Designing a minibinder against an eL8/eL30-family protein

The binder covers a mostly helical surface formed by the two ends of the target chain, where hydrophobic side chains lie among polar and charged ones. The target is a ribosomal protein eL8/eL30/eS12/Gadd45 domain-containing protein from Bacillota, and the binder is a 70-residue miniprotein.

Target sequence: MNRNWLNFLGLALSAGAVLTGEQLVVQAVQNKKVYLVIVAEDTGENTYKKVTDKCKFYNIPCIQKAQSDELGHALGKDFRKVVGITDPNFAKALVKKMDA

Starting binder: DDDDEIFERFFDAIRNGEDANEVARRIAGSFTRRRALMFARRYIAENDDDDDDDRIIEAFLILIRNARSD

The two are predicted to dock like this:
């Protein structure tokens, strides 16, 4: 429901700074090509554990926030459960907006 | 640079309380999507503590949606 950071996520997508999907995001975490991972609140336990364990191992910030339909709508999709931010400036600004 | 002057006015208008939709649509015909994104990326990289940040981000979204195709 905080539309400010979801609007910002939409801007990041337009700028080409967003990856979506568990497989692509985990791959980017392993290659250290993402600077922030967002996991939807309604993500299943297996996916959540896999993603957060990888983020912890590779020292990538991982935040659980929003429902998958909220993430999806911000990104022009129906549902998205795992989102990666591939630009450090967008990631820094987004973390700040999400902590507010 | 003509783009720099236009964006200076864009920022000033937003900071002076003008509506984000009106400001963005006023200049949308002047920019391609690529150039609008370049300025948005520059804003994100350079600006951290702007009181009007949320309205500026909204204006960039509207601008990018209404900009000319590349």
């Amino acid at each position: 429901m905080n539309r400010n950071w979801l609007n910002f996520l939409g801007l990041a997508l337009s700028a080409g700074a967003v990856l979506t999907g568990e497989q692509l995001v985990v791959q980017a975490v392993q290659n250290k090509k993402v600077y922030l991972v967002i996991v939807a609140e309604d993500t299943g336990e297996n996916t959540y554990k896999k993603v957060t364990d990888k983020c912890k191992f590779y020292n990538i910030p991982c935040i659980q926030k929003a429902q998958s339909d909220e993430l999806g709508h911000a990104l022009g999709k129906d549902f998205r459960k795992v989102v990666g931010i591939t630009d450090p400036n967008f990631a820094k600004a987004l973390v700040k907006k999400m902590d507010a | 640079d003509d783009d720099d002057e236009i964006f200076e006015r864009f920022f000033d208008a937003i900071r002076n309380g003008e509506d984000a939709n009106e400001v963005a649509r006023r200049i949308a015909g002047s920019f391609t999507r690529r150039r609008a994104l370049m300025f948005a990326r520059r804003y994100i990289a350079e600006n951290d503590d702007d009181d009007d940040d949320d309205r500026i981000i909204e204006a960039f979204l509207i601008l990018i949606r209404n900009a000319r195709s590349d």

Each design makes substitutions in the best design so far, initially the starting binder, and is compared with it. All structures and verdicts here come from computer prediction, not from experiments.

1. What does A45->L/D48->G do? The binder's A45, in helix 3, grazes target N89, while D48 in the following loop holds target K96 through a salt bridge and a backbone hydrogen bond. Prediction: the modelled interaction gets much weaker, with no reliable placement of the binder. Added bulk, lost charge or a floppier loop could each be responsible.

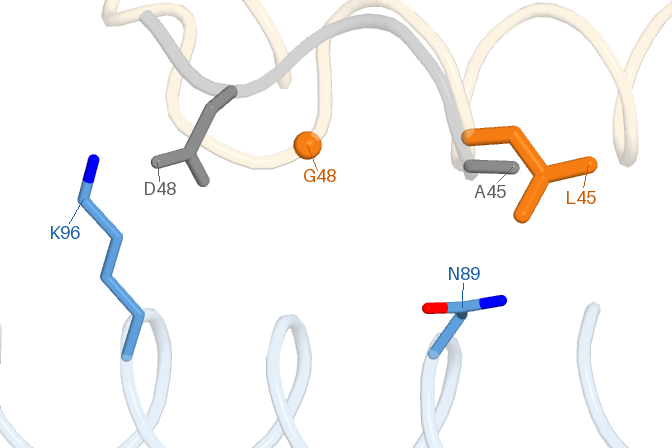
Binder substitutions A45->L/D48->G near target N89 and K96, with old side chains in gray, new ones in orange and target residues in blue. Dashes in these pictures mark polar contacts in a single prediction; only those that persist from model to model count as bonds in the text.

2. How does R41->H fare? The binder's R41, in helix 3, hydrogen-bonds to the backbone of target A15, pairs with D87 and rests against F90. Prediction: binding is reduced, and the binder's position becomes uncertain. Histidine is shorter and mostly uncharged, so it probably cannot span the same partners.

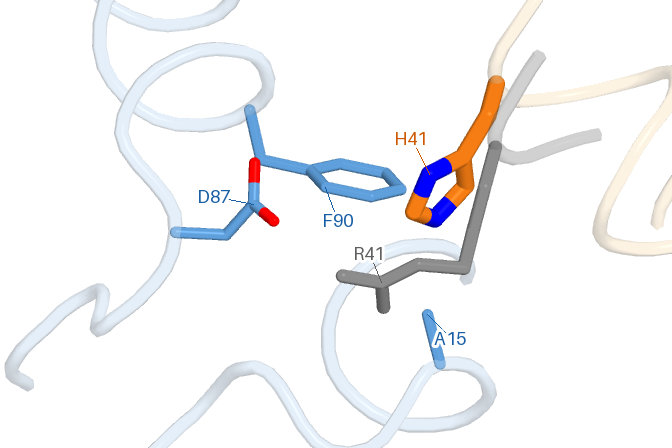
R41->H beside target A15, D87 and F90.

3. What follows from L37->M/R41->E? Binder L37, also in helix 3, lies against target S14 and A15, and R41 reaches A15, D87 and F90. Prediction: the modelled interaction weakens and no dependable arrangement emerges. Glutamate could be repelled by D87, though the methionine's share cannot be separated out.

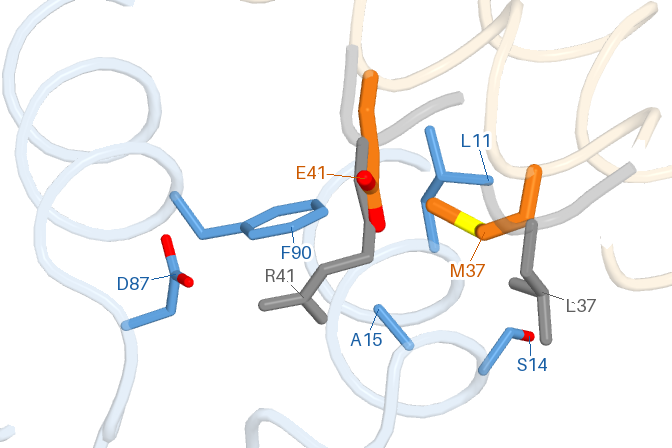
L37->M/R41->E with target L11, S14, A15, D87 and F90.

4. Does I44->L make a difference? The binder's I44, in helix 3, nestles against target F8, N89 and F90. Prediction: binding is reduced, leaving the docking in doubt. Leucine is the same size as isoleucine but branches farther from the backbone, which suggests that shape matters at this spot.

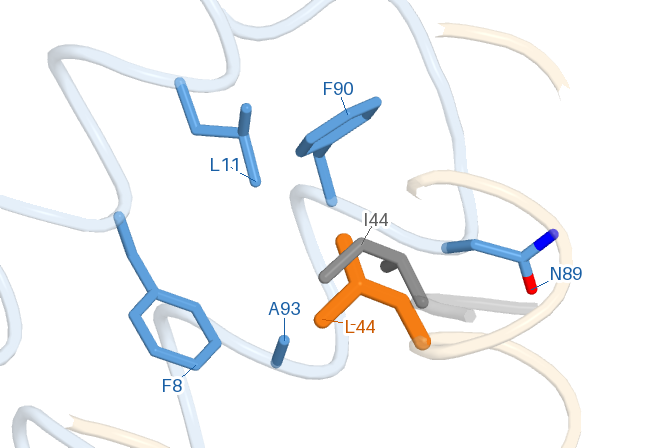
I44->L among target F8, L11, N89, F90 and A93.

5. What about D54->Y/L61->F, in binder helix 4? D54 hydrogen-bonds to target N4 and forms a salt bridge with K97, while L61 touches N7 and L11. Prediction: the modelled interaction is far weaker, without a trustworthy structure for the complex. Tyrosine gives up the charge pairing, and either ring might crowd the interface.

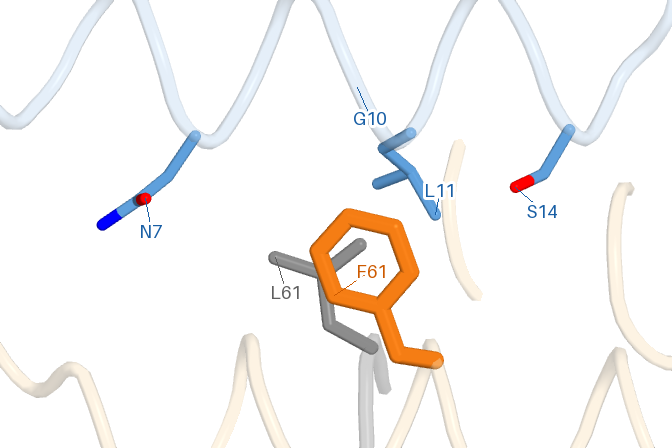
The L61->F site with target N7, G10, L11 and S14.

6. How does helix 3 respond to R41->L/A45->H? Binder R41 links target A15, D87 and F90, and A45 only brushes N89. Prediction: binding is greatly reduced, and the binder finds no settled position. Leucine cannot supply arginine's polar contacts and histidine needs more room than alanine, so either may contribute.

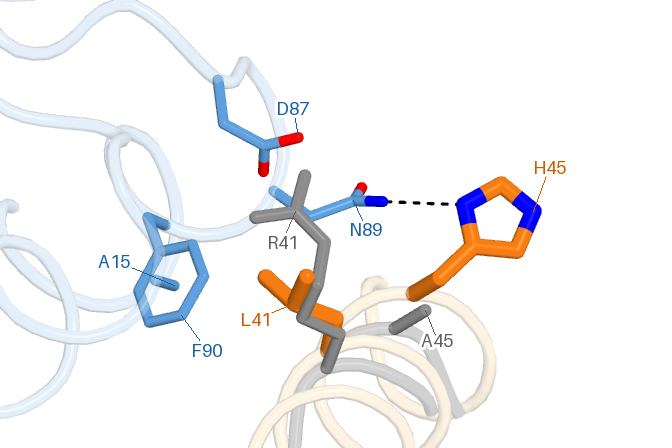
R41->L/A45->H near target A15, D87, N89 and F90.

7. What comes of L37->Y/R41->N? Both original binder residues meet target A15, with L37 also touching S14 and R41 extending to D87 and F90. Prediction: a much weaker modelled interaction, with unclear geometry. Asparagine can hydrogen-bond but lacks arginine's reach and charge, and tyrosine may be too large for the place leucine occupies.

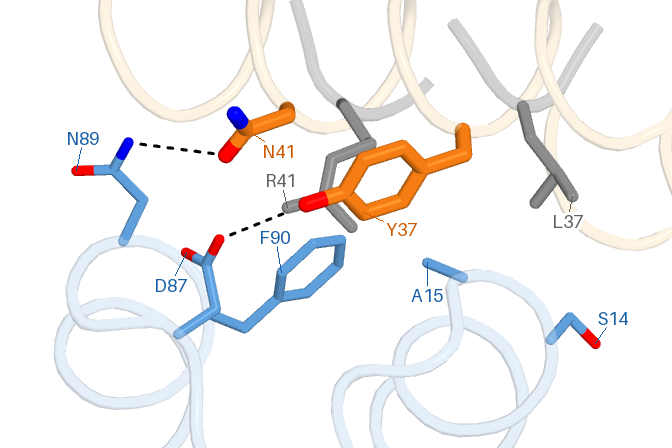
L37->Y/R41->N with target S14, A15, D87, N89 and F90.

8. Does R33->S/F60->L shift the balance? Binder R33 in helix 3 makes only glancing contact with target S14, as does F60 in helix 4 with L11. Prediction: binding is reduced and the placement is unreliable. Such faint contacts do not explain the loss; these residues might help support the binder's own fold.

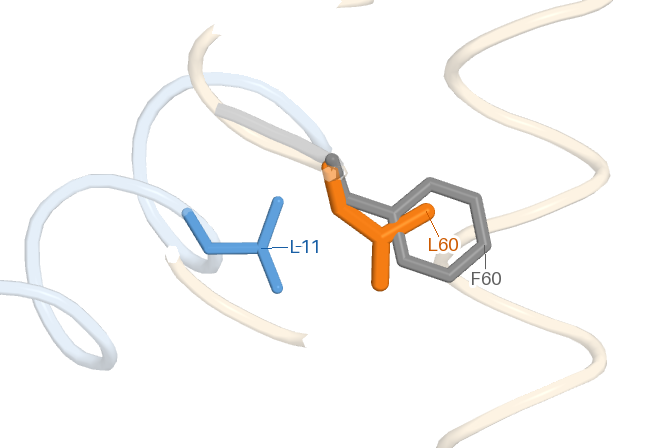
The F60->L site next to target L11.

9. What is the effect of L37->K/D54->F? Binder L37 covers target S14 and A15, while D54 engages N4 and K97. Prediction: the modelled interaction gets much weaker, and the model cannot place the binder with confidence. The pair puts a charge on a small uncharged patch and removes one that complements K97, both plausible costs.

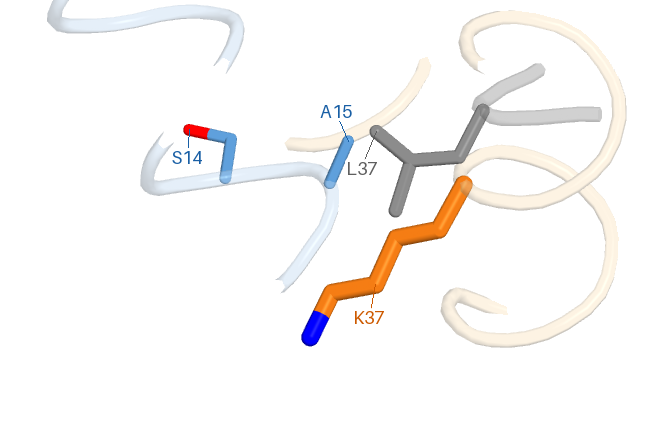
The L37->K site beside target S14 and A15.

10. Where does L61->K lead? The binder's leucine sits against target N7 and L11. Prediction: binding is essentially unchanged, and the substitution is not kept. Lysine touches G10 and L11, probably through its hydrocarbon stem, and the binder shifts. Binder Y43 now meets target F8, and I44 adds L11 and A93. Meanwhile L37 leaves S14, R41 loses its hydrogen bond to A15, and D48 loses its salt bridge to K96. The gains and losses seem to cancel.

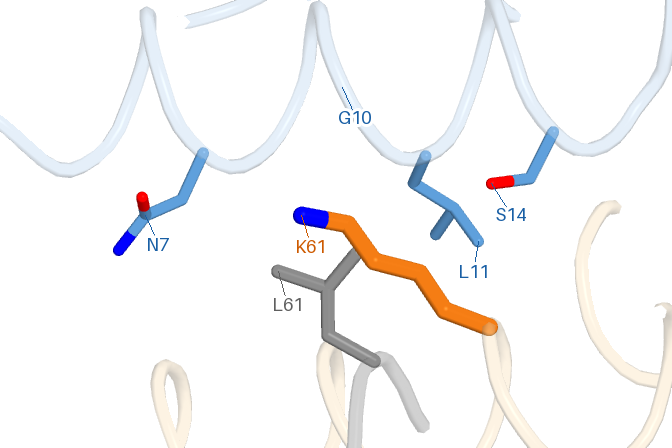
L61->K with target N7, G10, L11 and S14.

11. And L61->F by itself? This again replaces the binder leucine that contacts target N7 and L11. Prediction: binding drops sharply, with no convincing docked structure. Since flexible lysine is tolerated, the likely problem is a broad, rigid ring pressed against the target helix. This substitution alone could account for design 5's outcome.

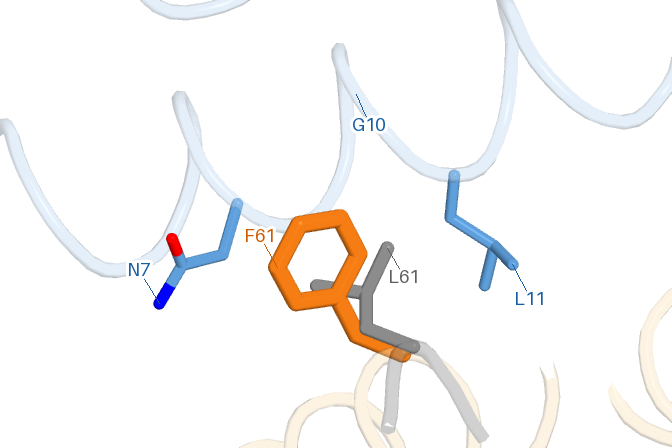
L61->F facing target N7, G10 and L11.

12. What happens with D48->I/I57->L? Binder D48 pairs with target K96, and I57 in helix 4 lies against F8 and L11. Prediction: the modelled interaction gets weaker and its geometry becomes uncertain. The lost salt bridge or the altered branching beside F8 could be the cause.

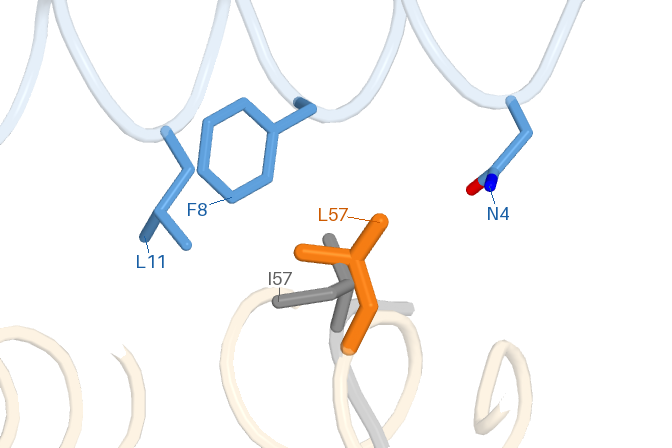
The I57->L site with target N4, F8 and L11.

13. How does L37->K/I44->H turn out? Binder L37 contacts target S14 and A15, and I44 contacts F8, N89 and F90. Prediction: binding is strongly reduced, and no clear arrangement is found. Both substitutions put polar groups where hydrocarbon met the target, and histidine may be especially awkward beside the two phenylalanines.

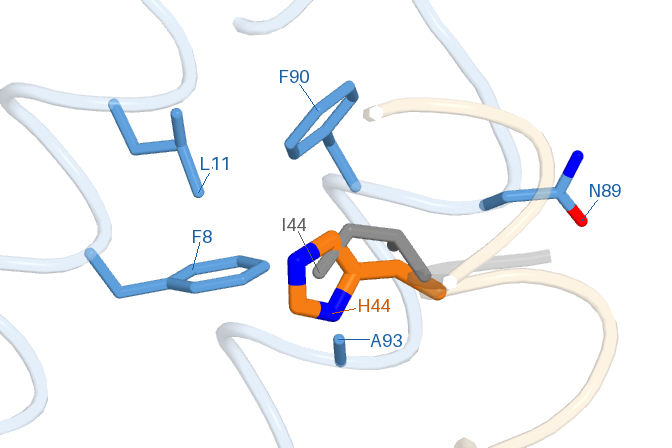
The I44->H site among target F8, L11, N89, F90 and A93.

14. What does I44->V bring? The binder's isoleucine occupies the spot formed by target F8, N89 and F90. Prediction: the modelled interaction gets stronger, and this becomes the best design so far. Valine keeps the same partners, so the contacts alone do not explain the gain. It retains the branch next to the backbone that leucine lacks, and being one carbon smaller than isoleucine may let it seat more comfortably.

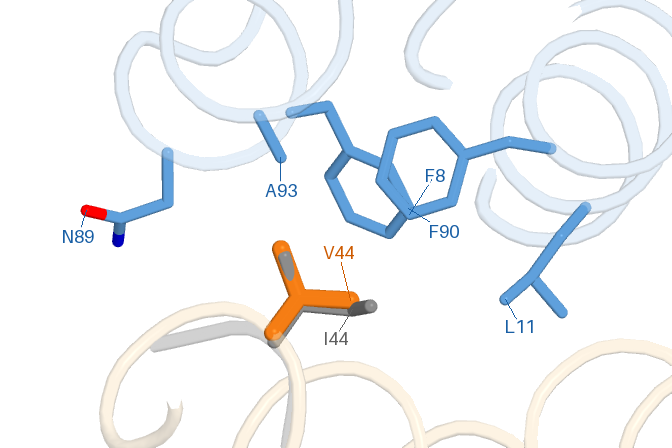
I44->V among target F8, L11, N89, F90 and A93.

15. With V44 in place, what does D48->A do? The binder's D48 still forms a salt bridge with target K96. Prediction: binding is reduced. Alanine makes no lasting contact with the target, and binder A40 also loses touch with target L11. The loop appears to give up an anchor with nothing to replace it.

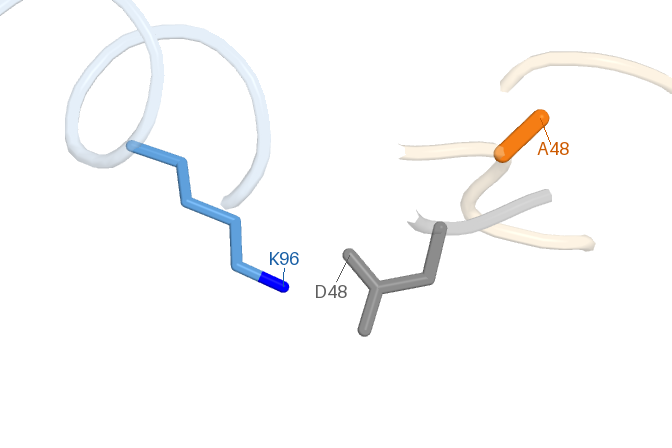
D48->A near target K96.

16. What results from R41->M/I57->L? In the best design so far, binder R41 hydrogen-bonds to target A15 and leans on both A15 and F90, while I57 meets F8 and L11. Prediction: the modelled interaction weakens greatly, and the binder has no reliable position. Methionine is long but cannot donate that hydrogen bond. I57->L, shared with design 12, may add to the cost.

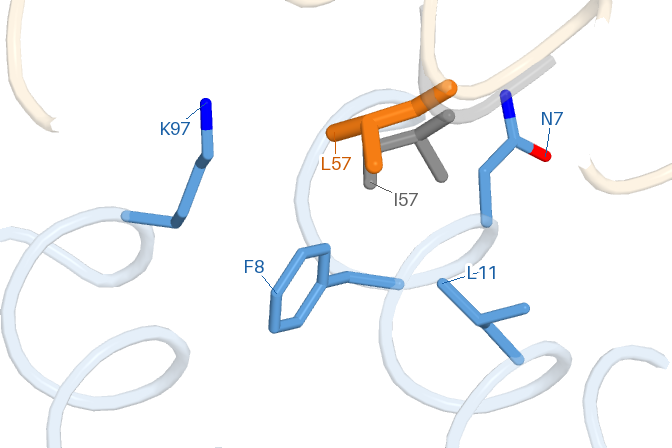
The I57->L site with target N7, F8, L11 and K97.

17. How does helix 4 take D54->T/L61->T? Binder D54 engages target N4 and K97, and L61 rests on N7 and L11. Prediction: binding is much reduced, with the docking left unresolved. Threonine has neither aspartate's charge nor leucine's reach, and it favors helices less than leucine does; any of these could matter.

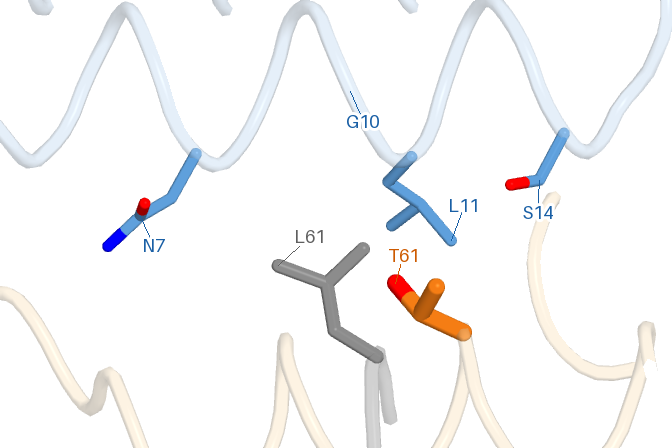
The L61->T site with target N7, G10, L11 and S14.

18. What does the binder's loop make of D48->A/D52->I? D48 pairs with target K96, whereas D52 has no persistent partner on the target. Prediction: the modelled interaction gets much stronger, making this the best design so far. A48 now sits against target N89 and K92, and I52 forms a backbone hydrogen bond with K97. Binder D49 gains a salt bridge to K92, and D51 takes over from D53 in pairing with K97. Binder I57 trades L11 for N7, and A40 also leaves L11. Because D48->A alone reduces predicted binding, the gain seems to need D52->I, either by itself or in partnership. The likely explanation is a repositioned loop that presents its remaining aspartates better.

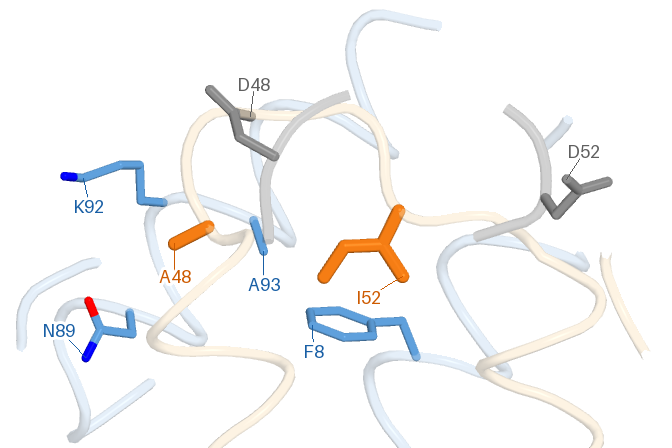
D48->A/D52->I with target F8, N89, K92 and A93, showing the old binder overlaid on the new pose.

19. On this background, what does D53->S/L61->K do? Binder D53, in the loop, now has no regular target contact, and L61 touches N7 and L11. Prediction: binding is reduced. S53 skims target K97, while K61 hydrogen-bonds to N7, including its backbone, and lies against G10 and L11. Binder I57 regains L11 and I64 reaches S14, but R41 no longer presses against A15 and D54 loses its hydrogen bond to N4. Those losses may outweigh the additions, although neither substitution can be singled out.

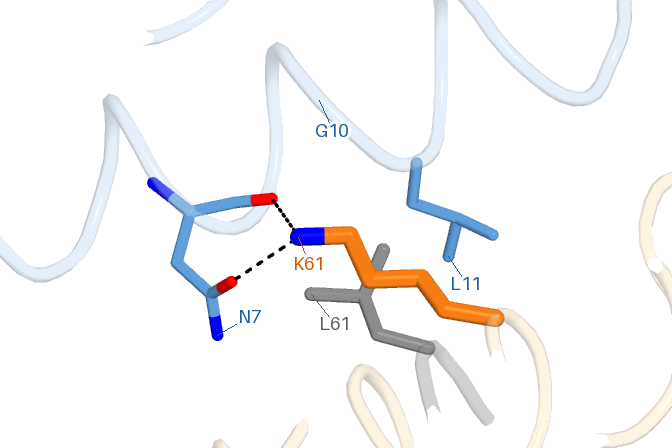
The L61->K site facing target N7, G10 and L11.

The best design overall is design 18, which carries I44->V/D48->A/D52->I. Its predicted binding is greatly improved over the starting binder's, and its interface is modelled with confidence.

Final binder: DDDDEIFERFFDAIRNGEDANEVARRIAGSFTRRRALMFARRYVAENADDDIDDRIIEAFLILIRNARSD

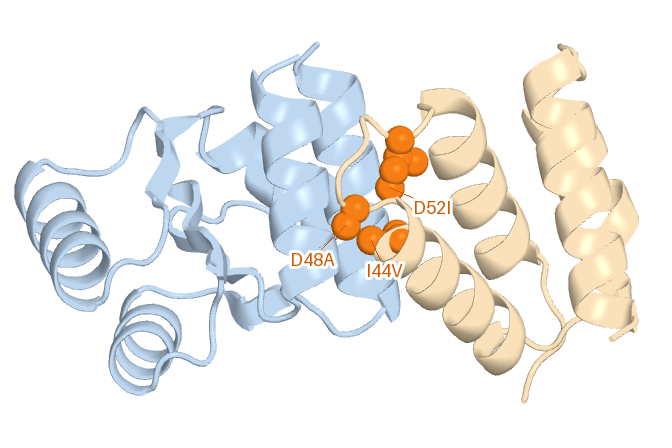
The whole final complex, with the target in pale blue, the binder in pale orange and side chains that differ from the start as orange spheres.

What does this target want from a binder? The predictions favor compact hydrophobic side chains at the center. At binder position 44, against target F8, N89 and F90, valine does better than isoleucine, and leucine does worse. Binder I57 and L61 cover the target helix around N7, F8 and L11, with F60 also meeting L11. At position 61, phenylalanine is one to avoid, and lysine offers no advantage.

Around that center, the predictions favor keeping arginine at binder position 41, where it reaches the backbone of target A15 as well as D87 and F90. Every design that replaces it fares worse. Leucine at 37, over S14 and A15, alanine at 45, beside N89, and aspartate at 54, by N4 and K97, also look worth keeping, though these positions and 57 are only ever changed alongside others.

In the loop, the predictions favor acidic side chains that can reach the target's lysines, with binder D49 at K92 and D51 at K97. A48 with I52 gives the best modelled arrangement, but removing D48's salt bridge without that accompanying change is best avoided.